Mutating a nanobody against AF_1433

The target is AF_1433, a UPF0215 protein from Archaeoglobus fulgidus. Its site spans helices, strands and loops, mixing hydrophobic and charged side chains.

Target sequence: MKKWRFLGIDDSFDDRKCCVVGCVTCGGYVEGFLYTEIDIDGLDATDKLISMVRRSKFREQIKCIFLPGITLGGFNLVDIQRVYRETKIPVVVVMRRKPDMEEFDSAMRNLENYELRRKIVEVAGEIHRIGDIYIQTAGLTPSEAEKLVKASLIKGNMPEPVRISHLVASAIIHGESRGKA

Starting nanobody: QGQLVESGGGLVQPGGSLRLSCADAGSTFRSAMVAWYRQAPGKERELVARIYARNRIWYADFVKGRFTISRDNAKSTLYLQMNSLKPEDTAMYYCAREKNINFYFEKYWGQGTRVTVSA

This is the structural model for those sequences.
Amino acid sequence: MKKWRFLGIDDSFDDRKCCVVGCVTCGGYVEGFLYTEIDIDGLDATDKLISMVRRSKFREQIKCIFLPGITLGGFNLVDIQRVYRETKIPVVVVMRRKPDMEEFDSAMRNLENYELRRKIVEVAGEIHRIGDIYIQTAGLTPSEAEKLVKASLIKGNMPEPVRISHLVASAIIHGESRGKA
Amino acid sequence: QGQLVESGGGLVQPGGSLRLSCADAGSTFRSAMVAWYRQAPGKERELVARIYARNRIWYADFVKGRFTISRDNAKSTLYLQMNSLKPEDTAMYYCAREKNINFYFEKYWGQGTRVTVSA
């Protein structure tokens, strides 16, 4: 079996701060963590993720970056195409639930800089259903992404490094792990 | 997940005031958007007001400055101060805790509190 290194990213926040945790795995083994912070409902998630990855000792070894969505810190949206272009690492967004784009856009429309946020949603691209999950990709085809998602699974249907990042991020904010990625 | 419990509804004359409260026992109150919705008989539930995670507030157009939404994070409580009430405001009022997960809103509802505005 091929042992790829994956980076899984998730966030957690409360009214004080939004932490973003990255977890690097190889063959299911955790090799390390990355950390940054972003503004709740802000516009800095893309820049912060790119910076965190580019400074990392793992950056040239990561096969792909998994995200549980482009929505971090509430409505601080990740431009996954830009993350791919600026890190050279493919991005796979893995969502467990069917999107409700109408309700999401309605809520987002009430925030400042709506047109910029709407553009980031557009460039994230088509959502593909694979079994019980939905994906978006940057830098690889949906077929290639499916292979990597399957290789990343240990428990459930979310990439293991994302699941671990969720646990760590929620523990930092709440004092113990909560919810599911 | 905690429970949301609304209170403060009742019968009031046109022009009167009511203050609705919503106690949230959930541990995620600080990390959520919170909202008041209402539902008149035979109609769909509609958003009245919302406080975003970063405290930006949105009101539906029909509010026209008559209602004020607020929250107390220390007490995990959401409020709706309703002034200058009209018969059209008669509805069941629900508080909600909302969290967007990707393109999906996770919503947790209370049981509602009835507001009746009539002479």
């Amino acid at each position: 079996m091929k042992k790829w290194r994956f980076l899984g990213i998730d966030d957690s926040f409360d009214d004080r701060k939004c932490c973003v945790v990255g977890c690097v795995t190889c063959g299911g083994y955790v090799e390390g963590f990355l950390y940054t912070e972003i503004d709740i409902d802000g516009l800095d998630a893309t820049d912060k993720l790119i910076s965190m990855v580019r400074r990392s000792k793992f950056r040239e070894q990561i096969k792909c970056i998994f995200l549980p969505g482009i929505t971090l810190g509430g409505f601080n949206l990740v431009d996954i195409q830009r993350v791919y272009r600026e890190t050279k690492i493919p991005v796979v967004v893995v969502m467990r639930r069917k999107p409700d784009m109408e309700e999401f856009d309605s809520a987002m429309r009430n925030l400042e800089n709506y047109e910029l946020r709407r553009k980031i949603v557009e460039v994230a691209g088509e959502i593909h259903r694979i079994g019980d999950i939905y994906i978006q990709t940057a830098g690889l085809t949906p077929s290639e992404a499916e292979k990597l998602v399957k290789a990343s699974l240990i428990k459930g249907n979310m990439p293991e490094p994302v699941r671990i990042s969720h646990l760590v991020a929620s523990a930092i904010i709440h004092g113990e792990s909560r919810g599911k990625a | 997940q905690g429970q949301l419990v609304e209170s403060g509804g009742g019968l009031v004359q046109p022009g009167g005031s009511l203050r609705l409260s919503c106690a949230d026992a959930g541990s995620t109150f600080r990390s959520a958007m919170v909202a008041w919705y209402r539902q008149a008989p035979g109609k769909e539930r509609e958003l009245v007001a919302r406080i975003y995670a970063r405290n930006r507030i949105w009101y539906a157009d029909f509010v026209k400055g008559r209602f004020t939404i607020s929250r107390d994070n220390a007490k995990s409580t959401l409020y709706l101060q309703m002034n200058s009430l009209k018969p059209e405001d008669t509805a069941m009022y629900y508080c909600a805790r909302e969290k967007n997960i990707n393109f999906y809103f996770e919503k947790y509802w209370g049981q509602g509190t009835r507001v009746t505005v009539s002479a």

All structures and binding outcomes here are predicted from models of the complex, not measured. Numbering runs sequentially along each chain and follows no antibody scheme. Each mutant is compared with the parent sequence, the best design up to that point.

What does W58T+K107Y do to the starting design? It ranks worse and is dropped. In the binder's CDR2, Thr58 still touches target Asn110 but lacks tryptophan's hydrogen bond to it. In CDR3, Tyr107 trades lysine's salt bridge with target Glu103 for a hydrogen bond and packing. Either loss could be responsible.

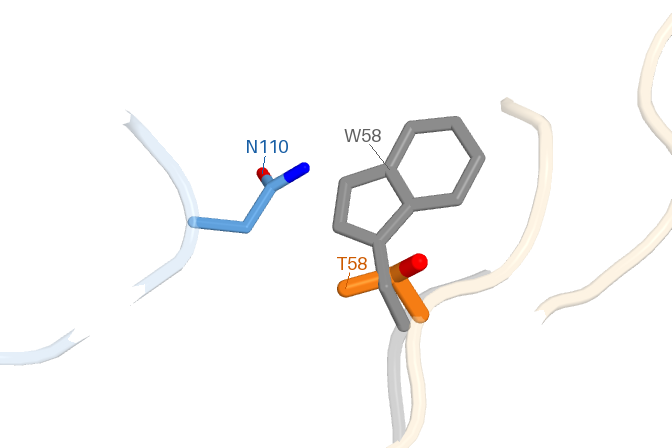
W58T beside target Asn110, with the old side chain gray, the new one orange and the target blue. Here and below, any dashes link polar atoms that lie close in one sampled model; the text counts only contacts that most of the models share.

How does N100L+F103M fare in CDR3? It ranks better and becomes the parent sequence. Binder Leu100 gives up asparagine's hydrogen bond to the backbone of target Gly74, stays against Gly74 and Phe75, and also reaches Thr71 and Phe104. Binder Met103 retains most of phenylalanine's contacts but loses target Met95 and Ile127. Leucine plausibly suits its aromatic neighbors, though neither mutation is tested alone.

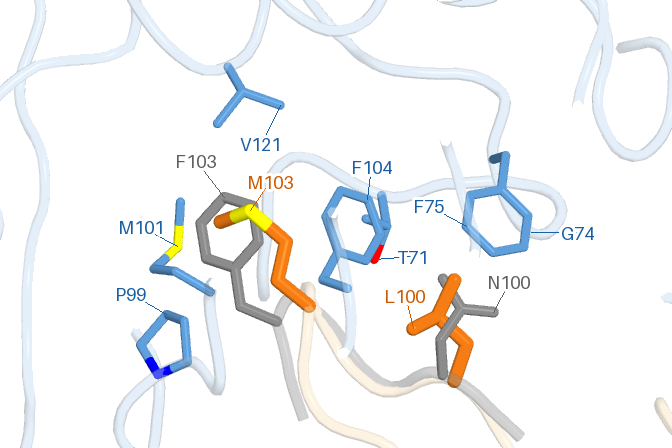
N100L+F103M among target Thr71, Gly74, Phe75, Pro99, Met101, Phe104 and Val121.

What comes of R30H+N102W? This mutant scores below the parent sequence. In CDR1, His30 loses arginine's salt bridge to target Asp15. Binder Trp102 reaches target Phe104 and Val121 and hydrogen-bonds to Gln136, while binder Met103 loses target Ile70 and Phe104. The large ring may gain its contacts at its neighbor's expense.

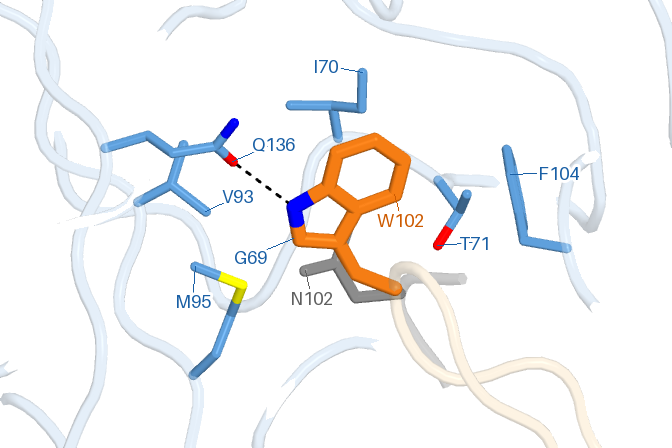
N102W with target Gly69, Ile70, Thr71, Met95, Phe104 and Gln136.

What about R30S alone? It ranks about the same and is not kept. Binder Ser30 hydrogen-bonds to target Asp15 in place of the salt bridge, which suggests that a positive charge is dispensable here.

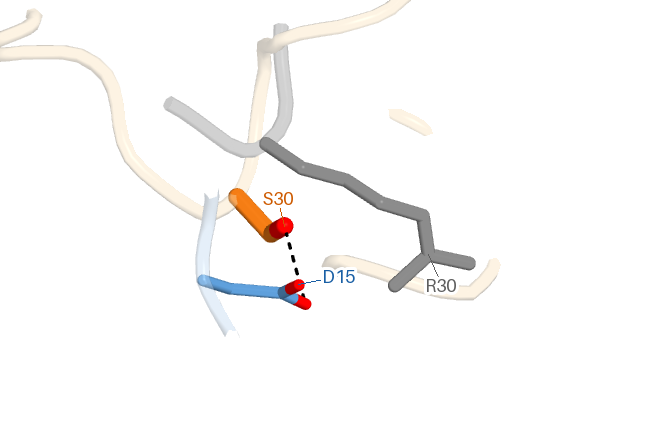
R30S next to target Asp15.

What is the effect of N102G? The mutant is predicted to bind more tightly and is carried forward. Binder Gly102 keeps the backbone hydrogen bond to target Thr71 while shedding asparagine's contacts with Gly69, Ile70 and Met95. Next door, binder Ile101 now meets target Arg96. Glycine is small and allows unusual backbone angles, so it may let CDR3 settle with less strain.

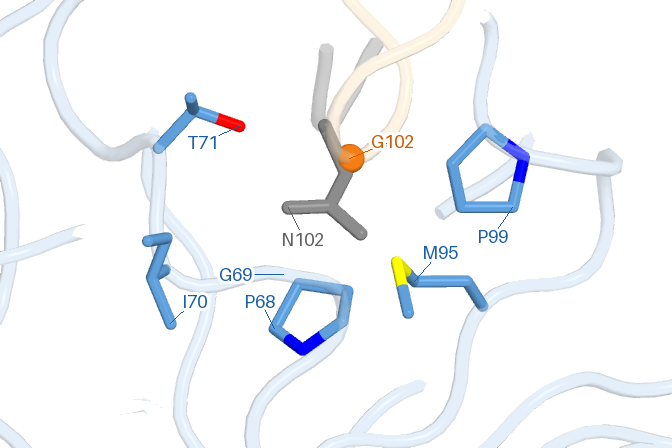
N102G near target Pro68, Gly69, Ile70, Thr71 and Met95.

Where does T28L+Y52F+R56T+F105I land? It scores slightly above the parent sequence and replaces it. In CDR1, Leu28 gains a contact with target Arg178. In CDR2, Phe52 loses tyrosine's hydrogen bonds but still lies against target Phe75, Ala107, Asn110 and Leu111. Binder Thr56 keeps only target Leu111, giving up Asn110 and a salt bridge to Glu112, and binder Ile105 keeps target Glu103 but loses Ala107. The small gain cannot be assigned to any one mutation.

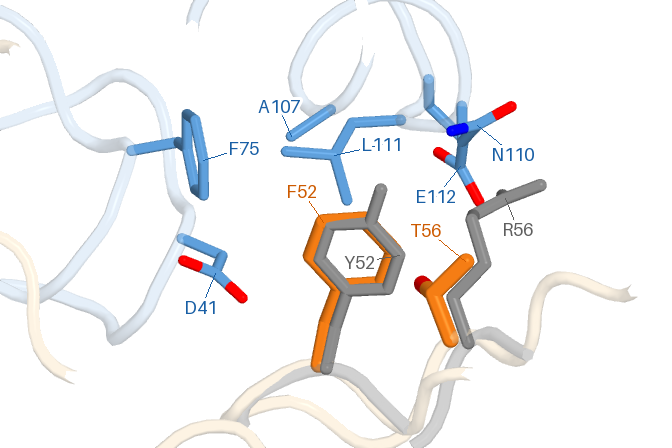
Y52F+R56T with target Phe75, Ala107, Asn110, Leu111 and Glu112.

How does R30S+N55G compare? It is slightly inferior by the score. Binder Ser30 holds the backbone hydrogen bond to target Asp15 but loses Asp14. Position 55 in CDR2 has no lasting contact before or after, so the contacts leave the cause unclear.

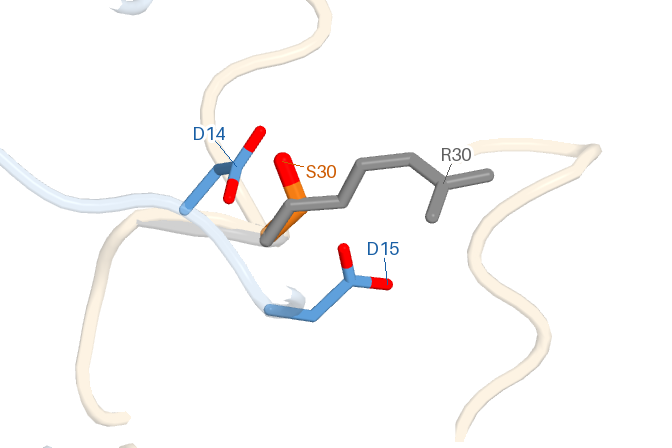
R30S beside target Asp14 and Asp15.

What happens with A53T? It scores about level, and the parent sequence stays. In CDR2, Thr53 adds target Ile40 to alanine's contact with Phe13, but binder Arg54 lets go of target Asp41. Gain and loss may cancel.

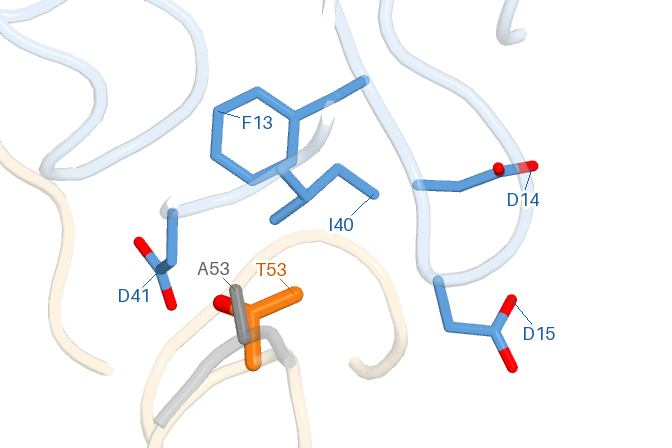
A53T with target Phe13, Ile40 and Asp41.

And G26W+S31V+W58Q+G102L? It ranks worse. In CDR1, Trp26 finds no stable partner, and Val31 trades a hydrogen bond to the backbone of target Phe13 for packing along Phe13, Asp14 and Asp15. Binder Gln58 preserves the hydrogen bond to target Asn110, while binder Leu102 brings bulk against target Pro68 and Met95. Replacing glycine is one plausible cost, and binder Arg30 parting from target Asp15 is another.

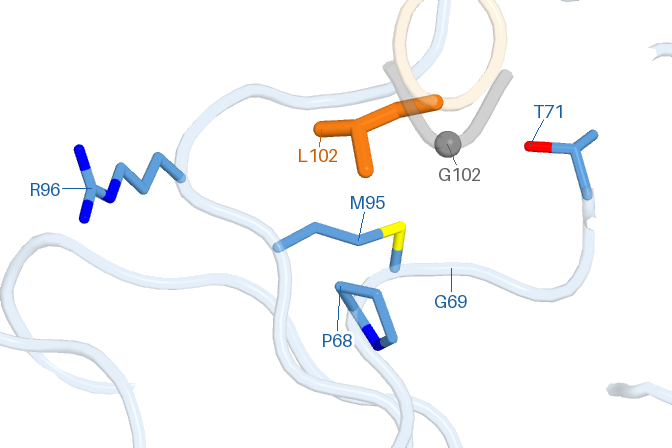
G102L near target Pro68, Thr71 and Met95.

What does F52N+T56R do in CDR2? It is predicted to bind more weakly. Binder Asn52 hydrogen-bonds to target Asp41 but abandons the patch of Phe75, Ala107, Asn110 and Leu111 that the ring covered. Binder Arg56 regains the salt bridge to target Glu112, yet sits near the like charge of target Arg117. Uncovering the largely hydrophobic patch is a likely cost, though it is not isolated.

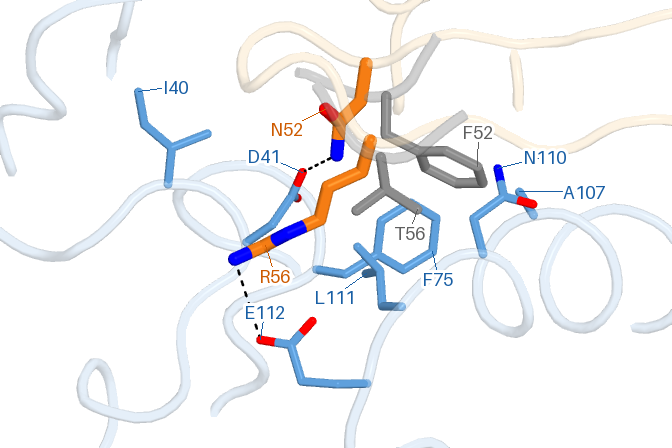
F52N+T56R with target Asp41, Phe75, Ala107, Asn110, Leu111 and Glu112.

How does I101D turn out? It scores below the parent sequence. Binder Ile101 rests against target Arg96 and Arg97, whereas aspartate touches only Arg97 and forms no salt bridge. Binder Glu106 also loses its bridge to that arginine. Arginine has a nonpolar stem as well as a charged tip, and packing seems to matter more at this spot.

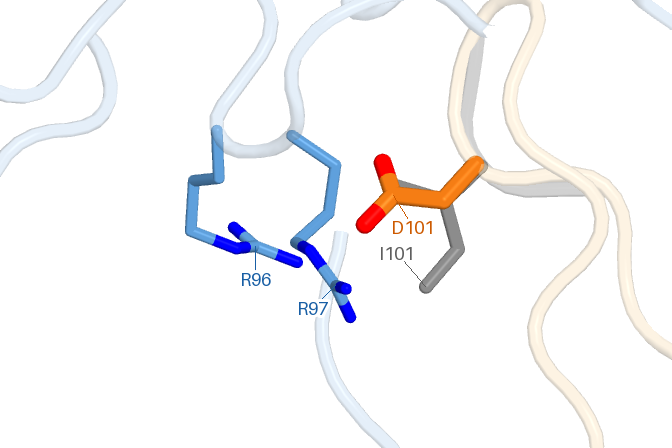
I101D beside target Arg96 and Arg97.

What follows from A32S+R54L+W58M+I101V? Its rank is essentially unchanged, so it is set aside. Binder Ser32 makes fuller contact with target Phe13, binder Leu54 keeps target Ile40 but loses Asp41, and binder Met58 touches target Asn110 without the hydrogen bond. Binder Val101 still meets target Arg96 and Arg97, suggesting that a smaller branched side chain can serve.

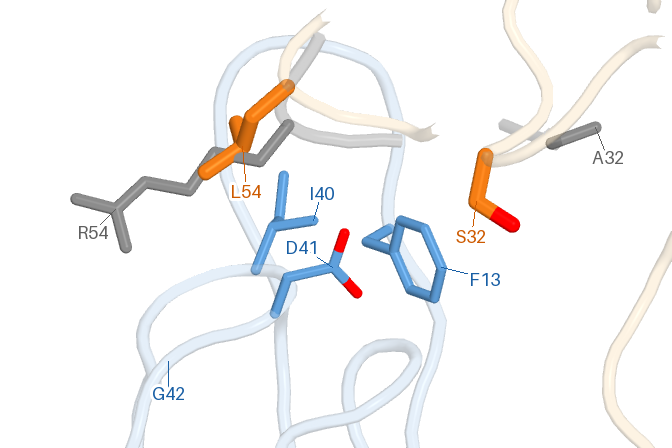
A32S+R54L with target Phe13, Ile40, Asp41 and Gly42.

Where does A53I rank? It comes out about even with the parent sequence, which stays. Like threonine, binder Ile53 reaches target Ile40 as well as Phe13, and again binder Arg54 loses target Asp41. Extra bulk appears merely to exchange contacts.

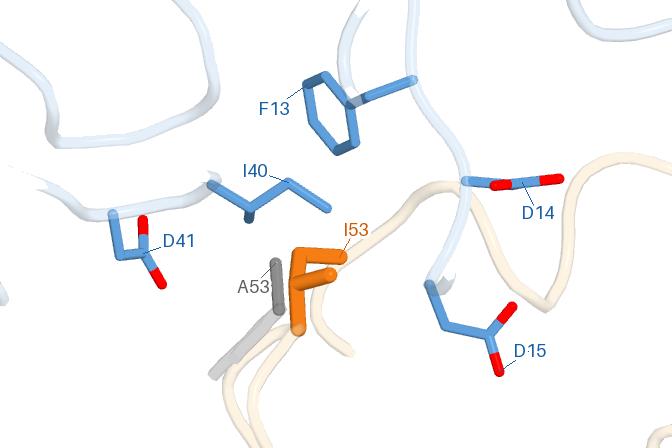
A53I near target Phe13, Ile40 and Asp41.

What about pairing A32S+A53T? The pair scores much the same as the parent sequence and is not retained. Binder Ser32 has no persistent contact this time. Binder Thr53 again adds target Ile40, while binder Arg54 shifts its hydrogen bonding from target Asp41 to the backbone of Ile40.

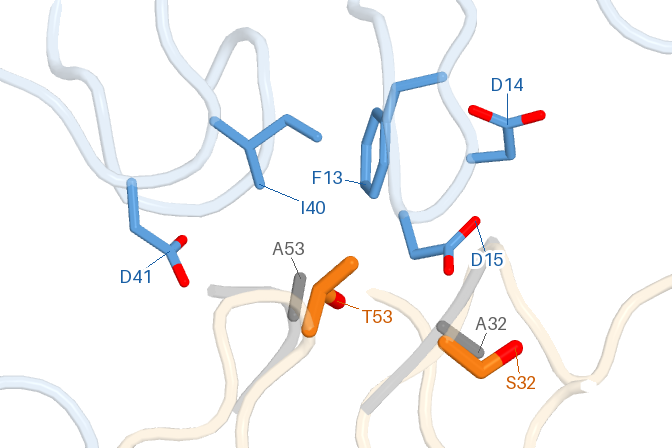
A32S+A53T with target Phe13, Ile40 and Asp41.

How does I101E+G102S do? By the score, it is inferior. Binder Glu101 replaces isoleucine's packing with salt bridges to target Arg96 and Arg97, and binder Ser102 keeps the bond to target Thr71 while touching Met95. Elsewhere, contacts with target Phe13 and Ile40 disappear. The salt bridges may not repay the cost of stripping water from the charges, or the loss of glycine may be to blame.

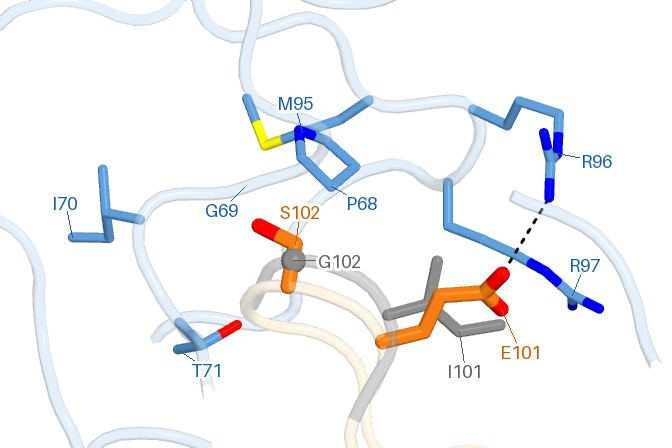
I101E+G102S among target Thr71, Met95, Arg96 and Arg97.

What does R30K bring? It ranks about equal and is not adopted. Binder Lys30, also long and positive, reproduces arginine's contacts with target Asp14 and Asp15, including the backbone hydrogen bond.

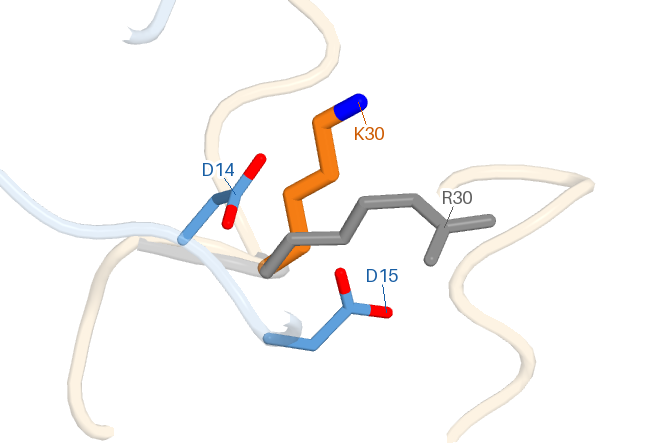
R30K next to target Asp14 and Asp15.

What is the result of G26E+G102L? It ranks far worse. Binder Glu26 has no stable contact where glycine grazed target Arg178. Binder Leu102 again meets target Pro68 and Met95, but now the backbone hydrogen bond to Thr71 is gone, and binder Ile101 and Glu106 both lose target Arg97. Leucine may be displacing CDR3, although a contribution from the glutamate cannot be excluded.

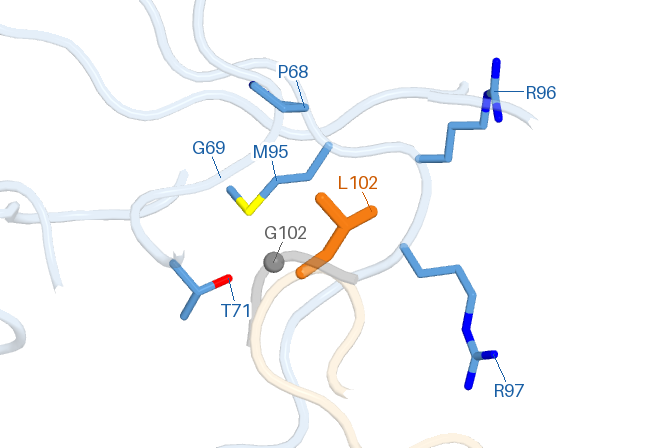
G102L with target Pro68, Thr71, Met95, Arg96 and Arg97.

How does R30S+A53I+W58D+I101V fare? It scores on a par with the parent sequence and is not kept. Binder Ser30 loses target Asp14 but keeps the backbone bond to Asp15, and binder Ile53 adds target Ile40 as binder Arg54 loses target Asp41. Binder Asp58 still hydrogen-bonds to target Asn110, and binder Val101 stays against target Arg96 and Arg97. These preserved interactions may explain the tolerance.

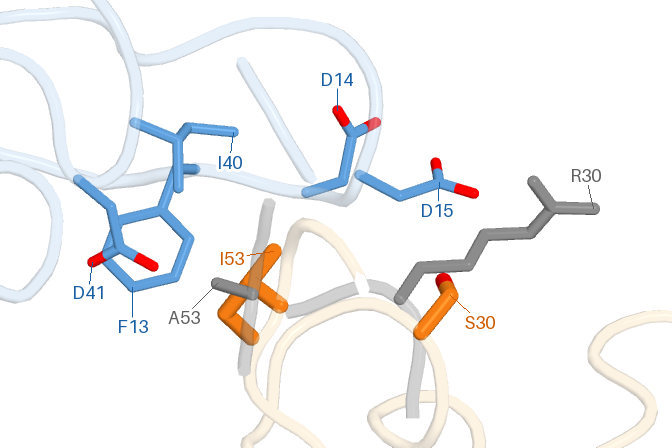
R30S+A53I with target Phe13, Asp14, Asp15, Ile40 and Asp41.

The best design overall is T28L+Y52F+R56T+N100L+N102G+F103M+F105I. It ranks far better than the start, and its interface is predicted with confidence.

Final sequence: QGQLVESGGGLVQPGGSLRLSCADAGSLFRSAMVAWYRQAPGKERELVARIFARNTIWYADFVKGRFTISRDNAKSTLYLQMNSLKPEDTAMYYCAREKLIGMYIEKYWGQGTRVTVSA

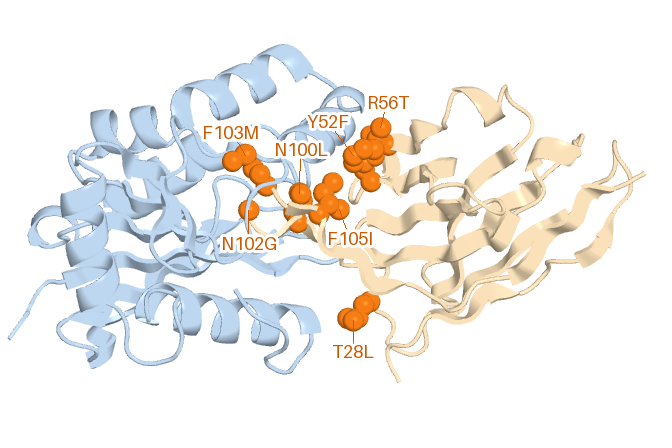
The final complex, with the target pale blue, the binder pale orange and side chains that differ from the start as orange spheres.

What does this target want from a binder? The predictions favor hydrophobic side chains around target Phe75 and Phe104, supplied by binder Phe52, Leu100 and Met103. They favor glycine at binder position 102, with its backbone bonded to target Thr71, the only gain traced to a single mutation. At binder position 101, isoleucine or valine suits target Arg96 and Arg97. Around these, the best design keeps salt bridges from binder Glu106 and Lys107 to target Arg97 and Glu103, and a hydrogen bond from binder Trp58 to target Asn110, although other residues can serve at position 58.

Binder position 30 accepts arginine, lysine or serine with little change, and extra bulk at 53 brings no predicted gain. The predictions argue against an acid at binder position 101 and, on the evidence of combined mutations, against a side chain at 102 or a small polar residue in place of the ring at 52.